Mutations in a minibinder against a Deinococcus ArsR-type protein

The binder covers a surface formed by helices and neighbouring strands of an ArsR-type helix-turn-helix protein from Deinococcus. Hydrophobic side chains lie at the centre of this surface, with polar and basic residues around them.

Target sequence: MDEVLLKLKALADPTRLKIIELLRSICDKEDCEKDPEDPTCYGISISQSLGLTQPTVSHHMKVLVEAGLVTSTREGNTVYFSLNGEGFKPLTQFLEQYQNVPSCES

Starting binder sequence: SFRLANMTFEASWLVDTGEEPEEAANLFREVLETAIKEGDTAILASLVEARNIWKEKPDEIGADPSDPYFKEIMAILEEAAQQ

Backbone model:
Amino acid sequence: MDEVLLKLKALADPTRLKIIELLRSICDKEDCEKDPEDPTCYGISISQSLGLTQPTVSHHMKVLVEAGLVTSTREGNTVYFSLNGEGFKPLTQFLEQYQNVPSCES
Amino acid sequence: SFRLANMTFEASWLVDTGEEPEEAANLFREVLETAIKEGDTAILASLVEARNIWKEKPDEIGADPSDPYFKEIMAILEEAAQQ
């Protein structure tokens, strides 16, 4: 239950919902790395796409990672983010138990 | 610049997670010095934003507020606010 609440709180923000959609739509890590002099991935792309500063986006990413909805990987001075589909399963399973409510009338 | 923005994100992430406080300070120092040299006002504004965030909500970061490197980071960010 505490895990589900943490995930619900992480999703209850319009910026974080946009971040999740951006991460879902990223098709190719190699596109992120095609500039060898300044290889940027995910974090800087998110800042640019949303028009938000890097510290602001960093805070949102921390919330998503702590909720288990996003995974971070650090390579040298670069942090890459990806959706963690397995992290959504506790939320989905929680909600599904209410979809199959037995009839209260006979 | 693009490179300075990436370094700013990385340094911010290290503060938010509490990882490698010395590296975070080194990154913020280099970002500040380079942004001043190049007149990169957008990067300077990002540093001021970091200062405001961590000053307002110090309990939401992984970094230890008593860490000498975190204190150095806050001093760097205060210097950015004076530009």
């Amino acid at each position: 239950m505490d895990e589900v609440l943490l995930k619900l709180k992480a999703l209850a923000d319009p910026t974080r919902l946009k971040i999740i959609e951006l991460l879902r739509s990223i098709c190719d890590k190699e596109d992120c790395e095609k500039d060898p002099e300044d290889p940027t991935c995910y974090g800087i792309s998110i800042s640019q796409s949303l028009g938000l500063t890097q510290p602001t986006v960093s805070h949102h990413m921390k919330v998503l990672v702590e909720a288990g909805l996003v995974t971070s990987t650090r390579e040298g001075n670069t942090v890459y983010f990806s959706l963690n589909g397995e992290g959504f399963k506790p939320l989905t399973q929680f909600l599904e138990q209410y979809q199959n409510v037995p009839s209260c009338e006979s | 610049s693009f490179r300075l923005a990436n370094m700013t994100f990385e340094a911010s992430w290290l503060v938010d997670t509490g990882e490698e406080p010395e590296e975070a300070a080194n990154l913020f120092r280099e970002v500040l010095e380079t942004a001043i040299k190049e007149g990169d006002t957008a990067i300077l504004a990002s540093l001021v934003e970091a200062r405001n965030i961590w000053k307002e909500k110090p309990d939401e970061i992984g970094a230890d507020p008593s860490d000498p490197y975190f204190k150095e980071i806050m001093a760097i960010l205060e210097e950015a606010a004076q530009q």

The 83-residue binder engages the target mainly through helix 1, supported by helix 3. All structures and effects described here come from computation rather than experiment. Each design is made from, and compared with, the reference, meaning the best design so far. Mutations are always in the binder.

The first design carries F9Y in helix 1, where F9 packs against target G43, Q54, V57, S58 and F81. The modelled interface deteriorates sharply. Tyrosine keeps these contacts, although binder T8 loses target Q54. The added hydroxyl is probably costly to bury in this largely nonpolar pocket.

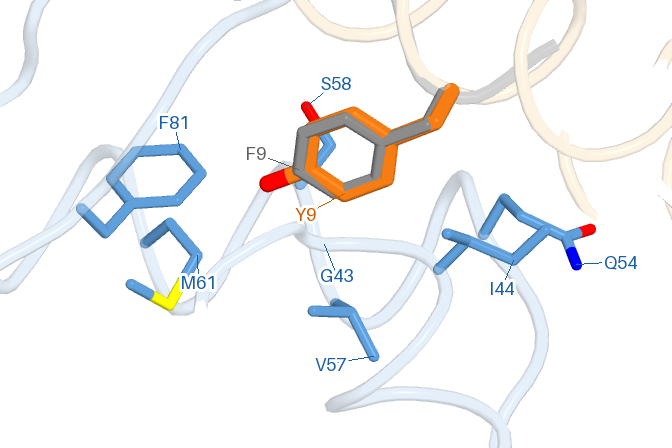
F9Y near target G43, Q54, V57 and F81, with the old side chain gray, the new one orange and target residues blue. The close-ups each come from a single predicted structure, whose polar contacts are dashed; only those that persist from model to model count as bonds in the text.

T8S shortens the adjacent residue, which rests on target Q54. Here the modelled interface deteriorates. Serine still touches Q54, and helix 3 gains contacts with target T53, so the contacts offer no clear explanation.

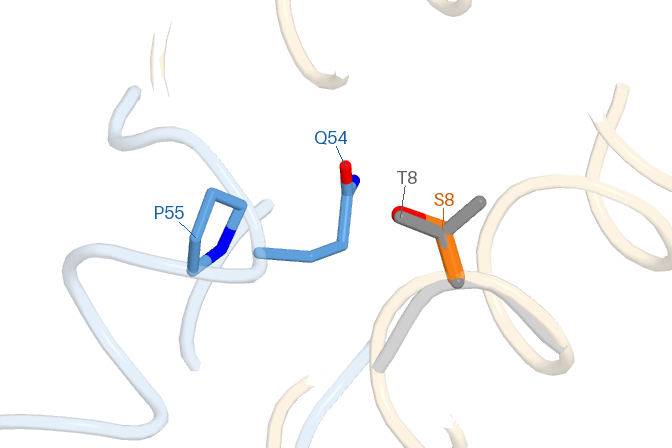
T8S beside target Q54 and P55.

S12T adds a methyl group to a helix 1 residue lying against target P55. The result is a poorer modelled interface. Threonine also reaches target S58, but the backbone hydrogen bond from binder W13 to S58 disappears, suggesting that extra bulk disturbs the seating of the helix.

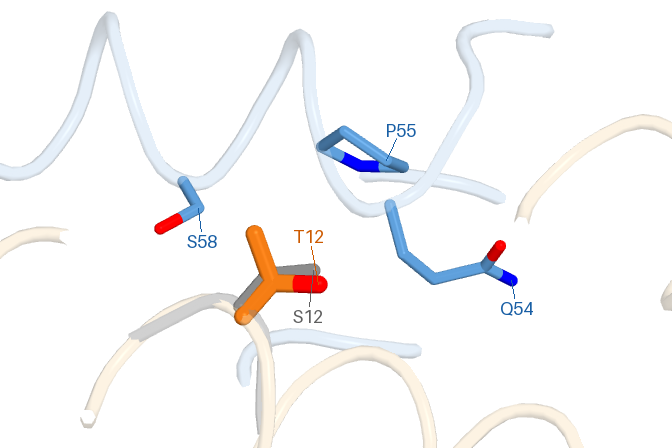
S12T with target Q54, P55 and S58.

The next design combines F9L, in the pocket by target V57 and F81, with E20Q, at a loop residue that forms a salt bridge with target R74. The modelled interface is essentially unchanged, and the reference stays. Leucine packs on target I44, Q54, S58 and V79, while glutamine hardly reaches R74. Neither the aromatic ring nor this salt bridge appears indispensable, though the mutations could offset each other.

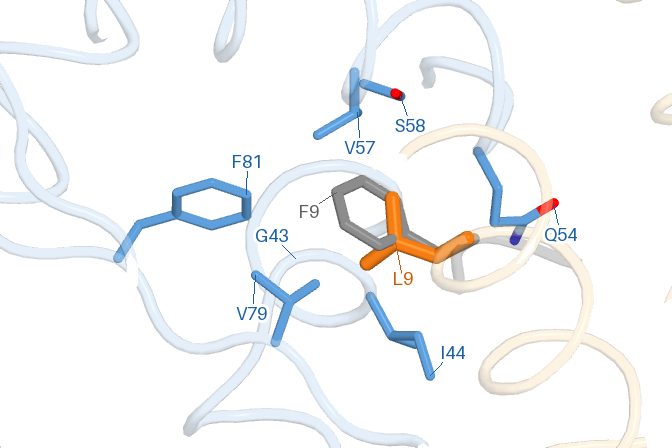
F9L among target I44, Q54, S58, V79 and F81.

E10L is paired with I53V. Binder E10 packs on target R74 and N77 and forms a salt bridge with R74, while I53 in helix 3 touches target P55. No appreciable change in the modelled interface follows, and neither mutation is kept. Leucine retains the packing, and binder E23 replaces E10 and E20 as the charged partner of R74. Valine has no stable target contact, so a gain at one site may mask a loss at the other.

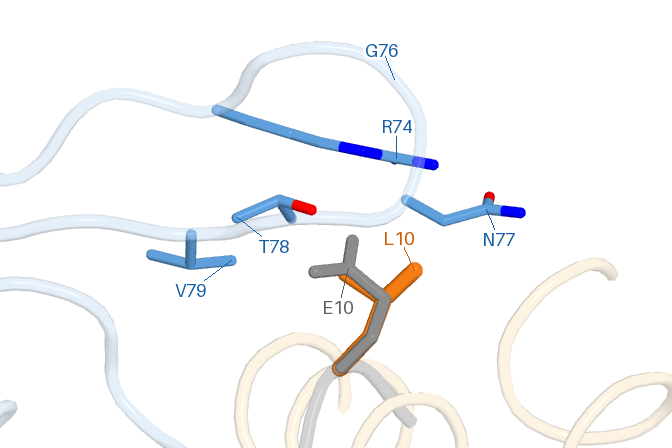
E10L near target R74, N77 and V79.

F9N and E10R together alter the pocket residue and its neighbour facing target R74. The modelled interface deteriorates severely, and no reliable binding arrangement is predicted. An amide in a nonpolar pocket and an arginine beside another arginine are both plausible causes, which this design cannot separate.

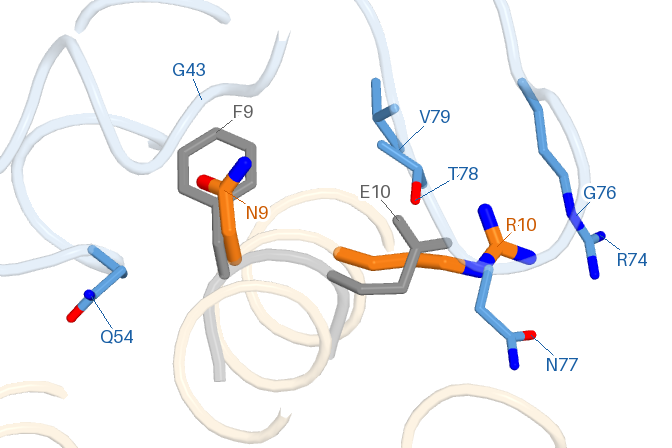
F9N and E10R with target G43, Q54, R74 and N77.

A50Y and G62W introduce aromatic rings where A50 in helix 3 packs on target P55 and the loop residue G62 grazes target K62. A large deterioration of the modelled interface results. The binder can no longer be placed with confidence, perhaps because one or both rings lack room.

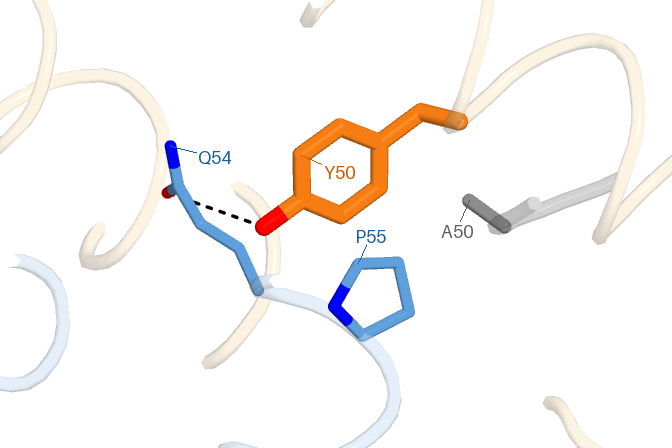
A50Y beside target Q54 and P55.

S12L accompanies D16P. Binder S12 contacts target P55, and D16 hydrogen bonds with target S58, H59 and K62. With both mutations, the modelled interface deteriorates greatly. Leucine packs on Q54 and P55, but proline keeps only packing on K62, and the hydrogen bonds of binder W13 and S46 are also lost. Crowding, lost polar contacts and proline's distortion of the helix may all contribute.

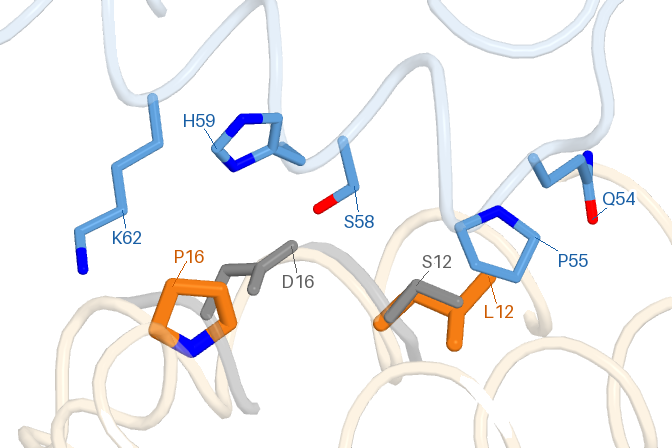
S12L and D16P with target Q54, P55, S58, H59 and K62.

F9G removes the side chain from the pocket lined by target V57 and F81. The modelled interface deteriorates, with glycine making only marginal contact with target Q54. An empty pocket and a more flexible helix are likely reasons, yet the cost is smaller than with tyrosine.

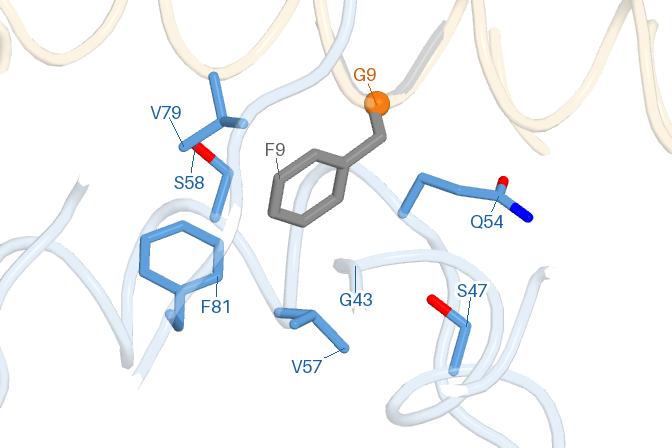
F9G with target G43, Q54, V57 and F81.

Near the start of helix 1, F2I replaces a ring that packs on target I44. The modelled interface holds level, and the reference is retained. Isoleucine scarcely touches I44, which suggests that this peripheral contact contributes little.

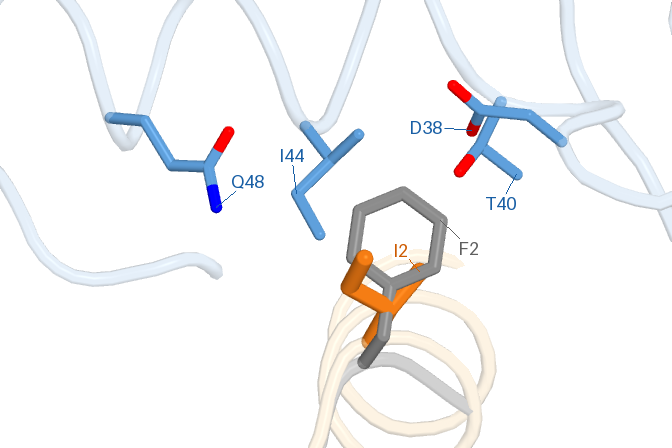
F2I near target D38, T40, I44 and Q48.

E60K reverses the charge of a loop residue that shares a backbone hydrogen bond with target K62. This leaves the modelled interface much as it was, and the mutation is not kept. The bond persists, as expected if it does not depend on the side chain.

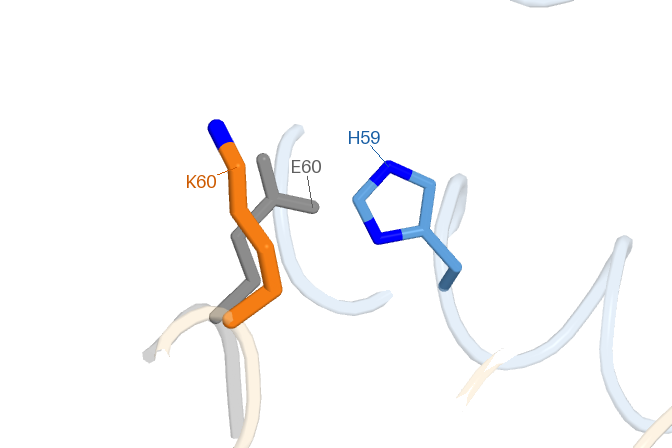
E60K near target H59.

A50L enlarges the helix 3 alanine that sits against target P55. The modelled interface deteriorates markedly, and the prediction gives no dependable placement of the binder. Since leucine is also nonpolar, size is the likely problem, consistent with the design containing A50Y.

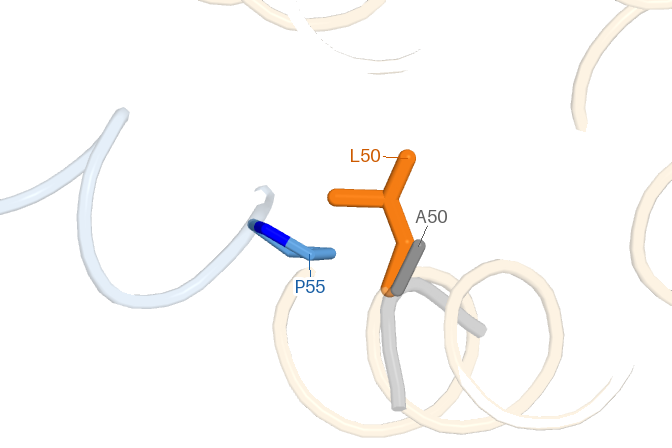
A50L against target P55.

S12D puts a carboxylate on the helix 1 residue facing target P55. Deterioration of the modelled interface is severe, with no confidently predicted complex. The short side chain probably holds its charge against the proline ring, away from water and without a compensating partner.

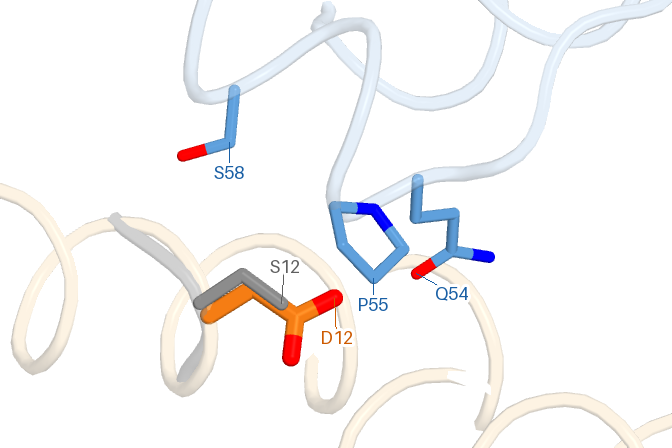
S12D with target Q54, P55 and S58.

S12E places a longer acid at the same contact with target P55. The modelled interface deteriorates, though less than with aspartate. Glutamate keeps P55 and hydrogen bonds to target Q54, perhaps because its length lets the charge escape the tightest space. However, binder W13 loses its bond to target S58, as in the designs with threonine or leucine here.

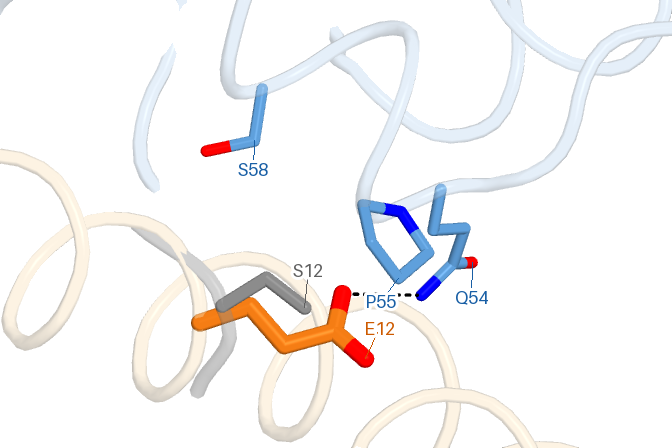
S12E with target Q54, P55 and S58.

A5E and E49T are combined next. Binder A5 packs on target I44, while E49 packs on target T53 and hydrogen bonds to T56. Overall, the modelled interface neither improves nor deteriorates, so the reference stands. E5 exchanges I44 for packing on target Q54 and a hydrogen bond to Q48, while T49 keeps T53 but loses T56. These changes may cancel, or both may be minor.

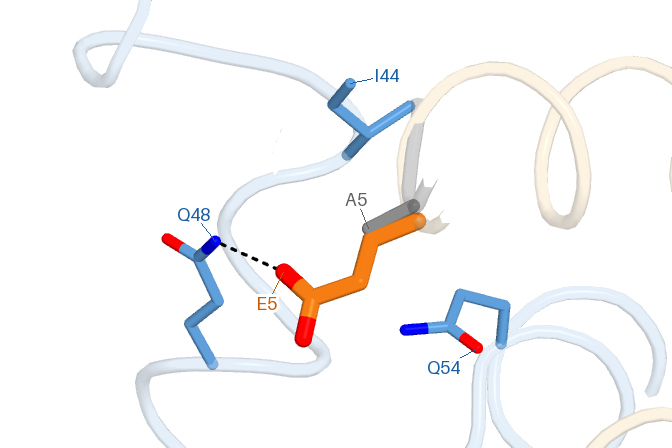
A5E among target I44, Q48 and Q54.

F9H offers a different ring to the pocket between target G43, Q54, V57, S58 and F81. The modelled interface deteriorates sharply even though histidine touches the same residues. As with tyrosine, buried polar atoms are the probable cause, since removing the side chain altogether costs less.

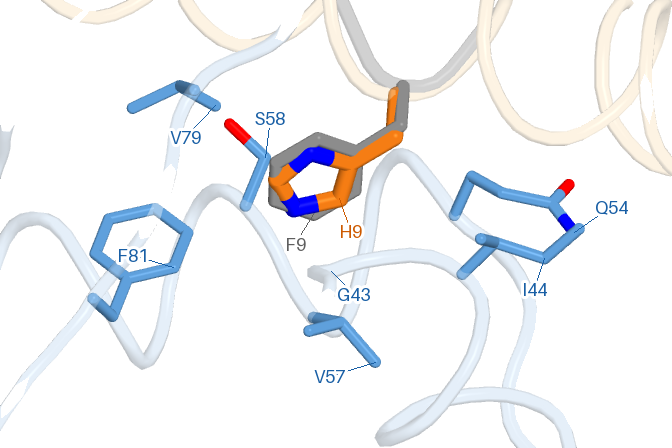
F9H among target G43, Q54, V57, S58 and F81.

E10L now appears alone, replacing the glutamate that contacts target N77 and pairs with R74. The modelled interface improves, and this design becomes the reference. Leucine packs on both residues, binder E23 again takes over the salt bridge, and binder E49 gains a hydrogen bond to target T53. Leucine probably suits the nonpolar stem of R74, leaving its charged tip to E23. The comparison also implies that I53V cancelled this benefit earlier.

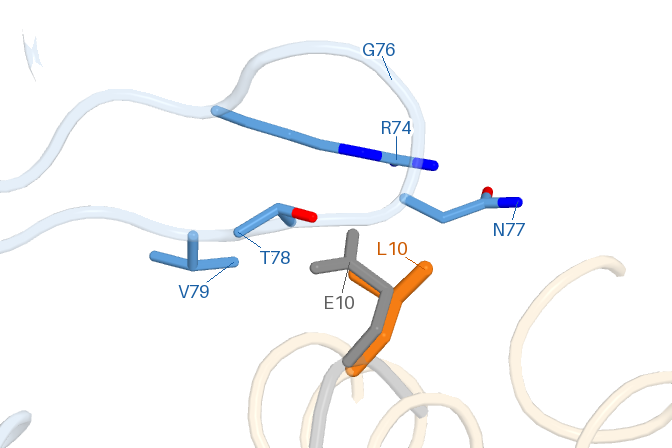
E10L with target R74, G76, N77 and V79.

T8N and I53L are added to this reference, in which binder T8 touches target Q54 and P55, and I53 touches P55. Together they improve the modelled interface, and both are carried forward. Asparagine hydrogen bonds to Q54, while leucine maintains the packing on P55. Binder F2, L10 and W13 gain contacts with target P39, V79 and S58, respectively. Helix 1 may sit more snugly, but neither mutation can be credited alone.

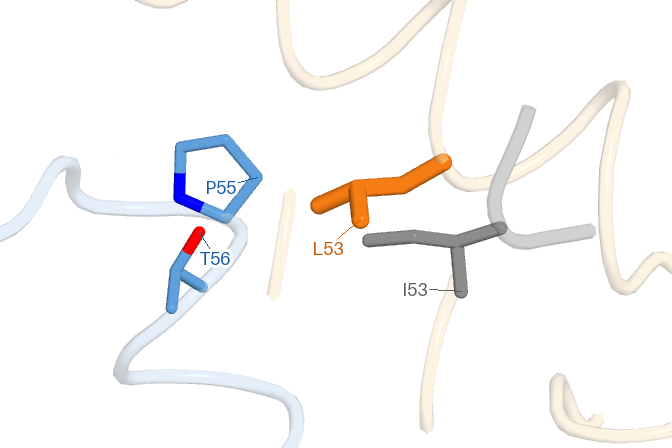
I53L beside target P55 and T56.

L53V shortens the leucine resting on target P55. The modelled interface deteriorates, so L53 stays. Valine makes no lasting target contact, and binder S46 and E49 lose hydrogen bonds to target Q54 and T53. As in the earlier design with V53, the side chain seems too short to support helix 3 against the target.

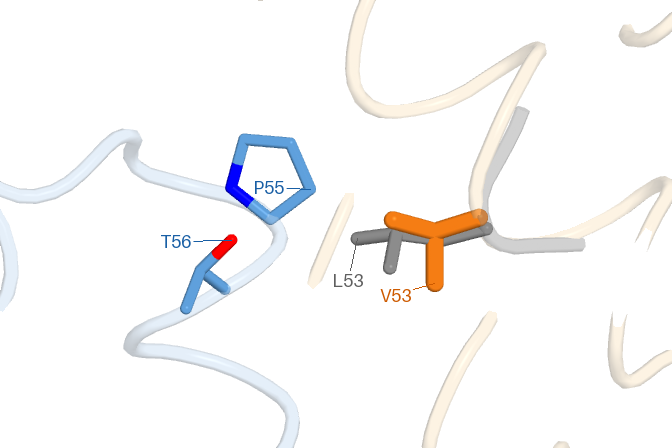
L53V beside target P55 and T56.

The best design overall carries T8N, E10L and I53L. Its modelled interface is greatly improved over the start and is predicted with confidence.

Final binder sequence: SFRLANMNFLASWLVDTGEEPEEAANLFREVLETAIKEGDTAILASLVEARNLWKEKPDEIGADPSDPYFKEIMAILEEAAQQ

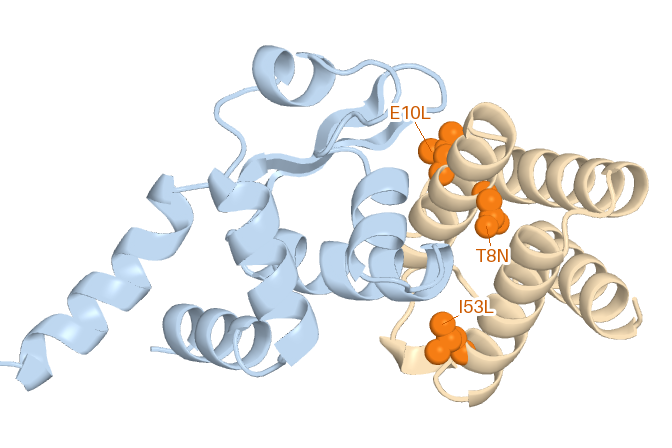
The final complex, with the target pale blue, the binder pale orange and side chains that differ from the start as orange spheres.

The predictions favor a nonpolar core on binder helix 1. Position 9 suits phenylalanine, or possibly leucine, in the pocket by target V57 and F81. Position 10 suits leucine against target R74, N77 and V79, with binder E23 supplying the countercharge. W13, which is never varied, packs broadly across target M61, K62, V65, V79 and F81. Around this core, the favored design has hydrogen bonds from binder N8 and S46 to target Q54, from D16 to target S58, H59 and K62, and from E49 to target T53 and T56.

Against target P55, the predictions favor small residues at binder positions 12 and 50, and leucine or isoleucine at 53. Positions 2 and 60 appear tolerant of the changes tried. They disfavor polar side chains or glycine at 9, added bulk or acidic groups at 12, large residues at 50, serine at 8 and valine at 53.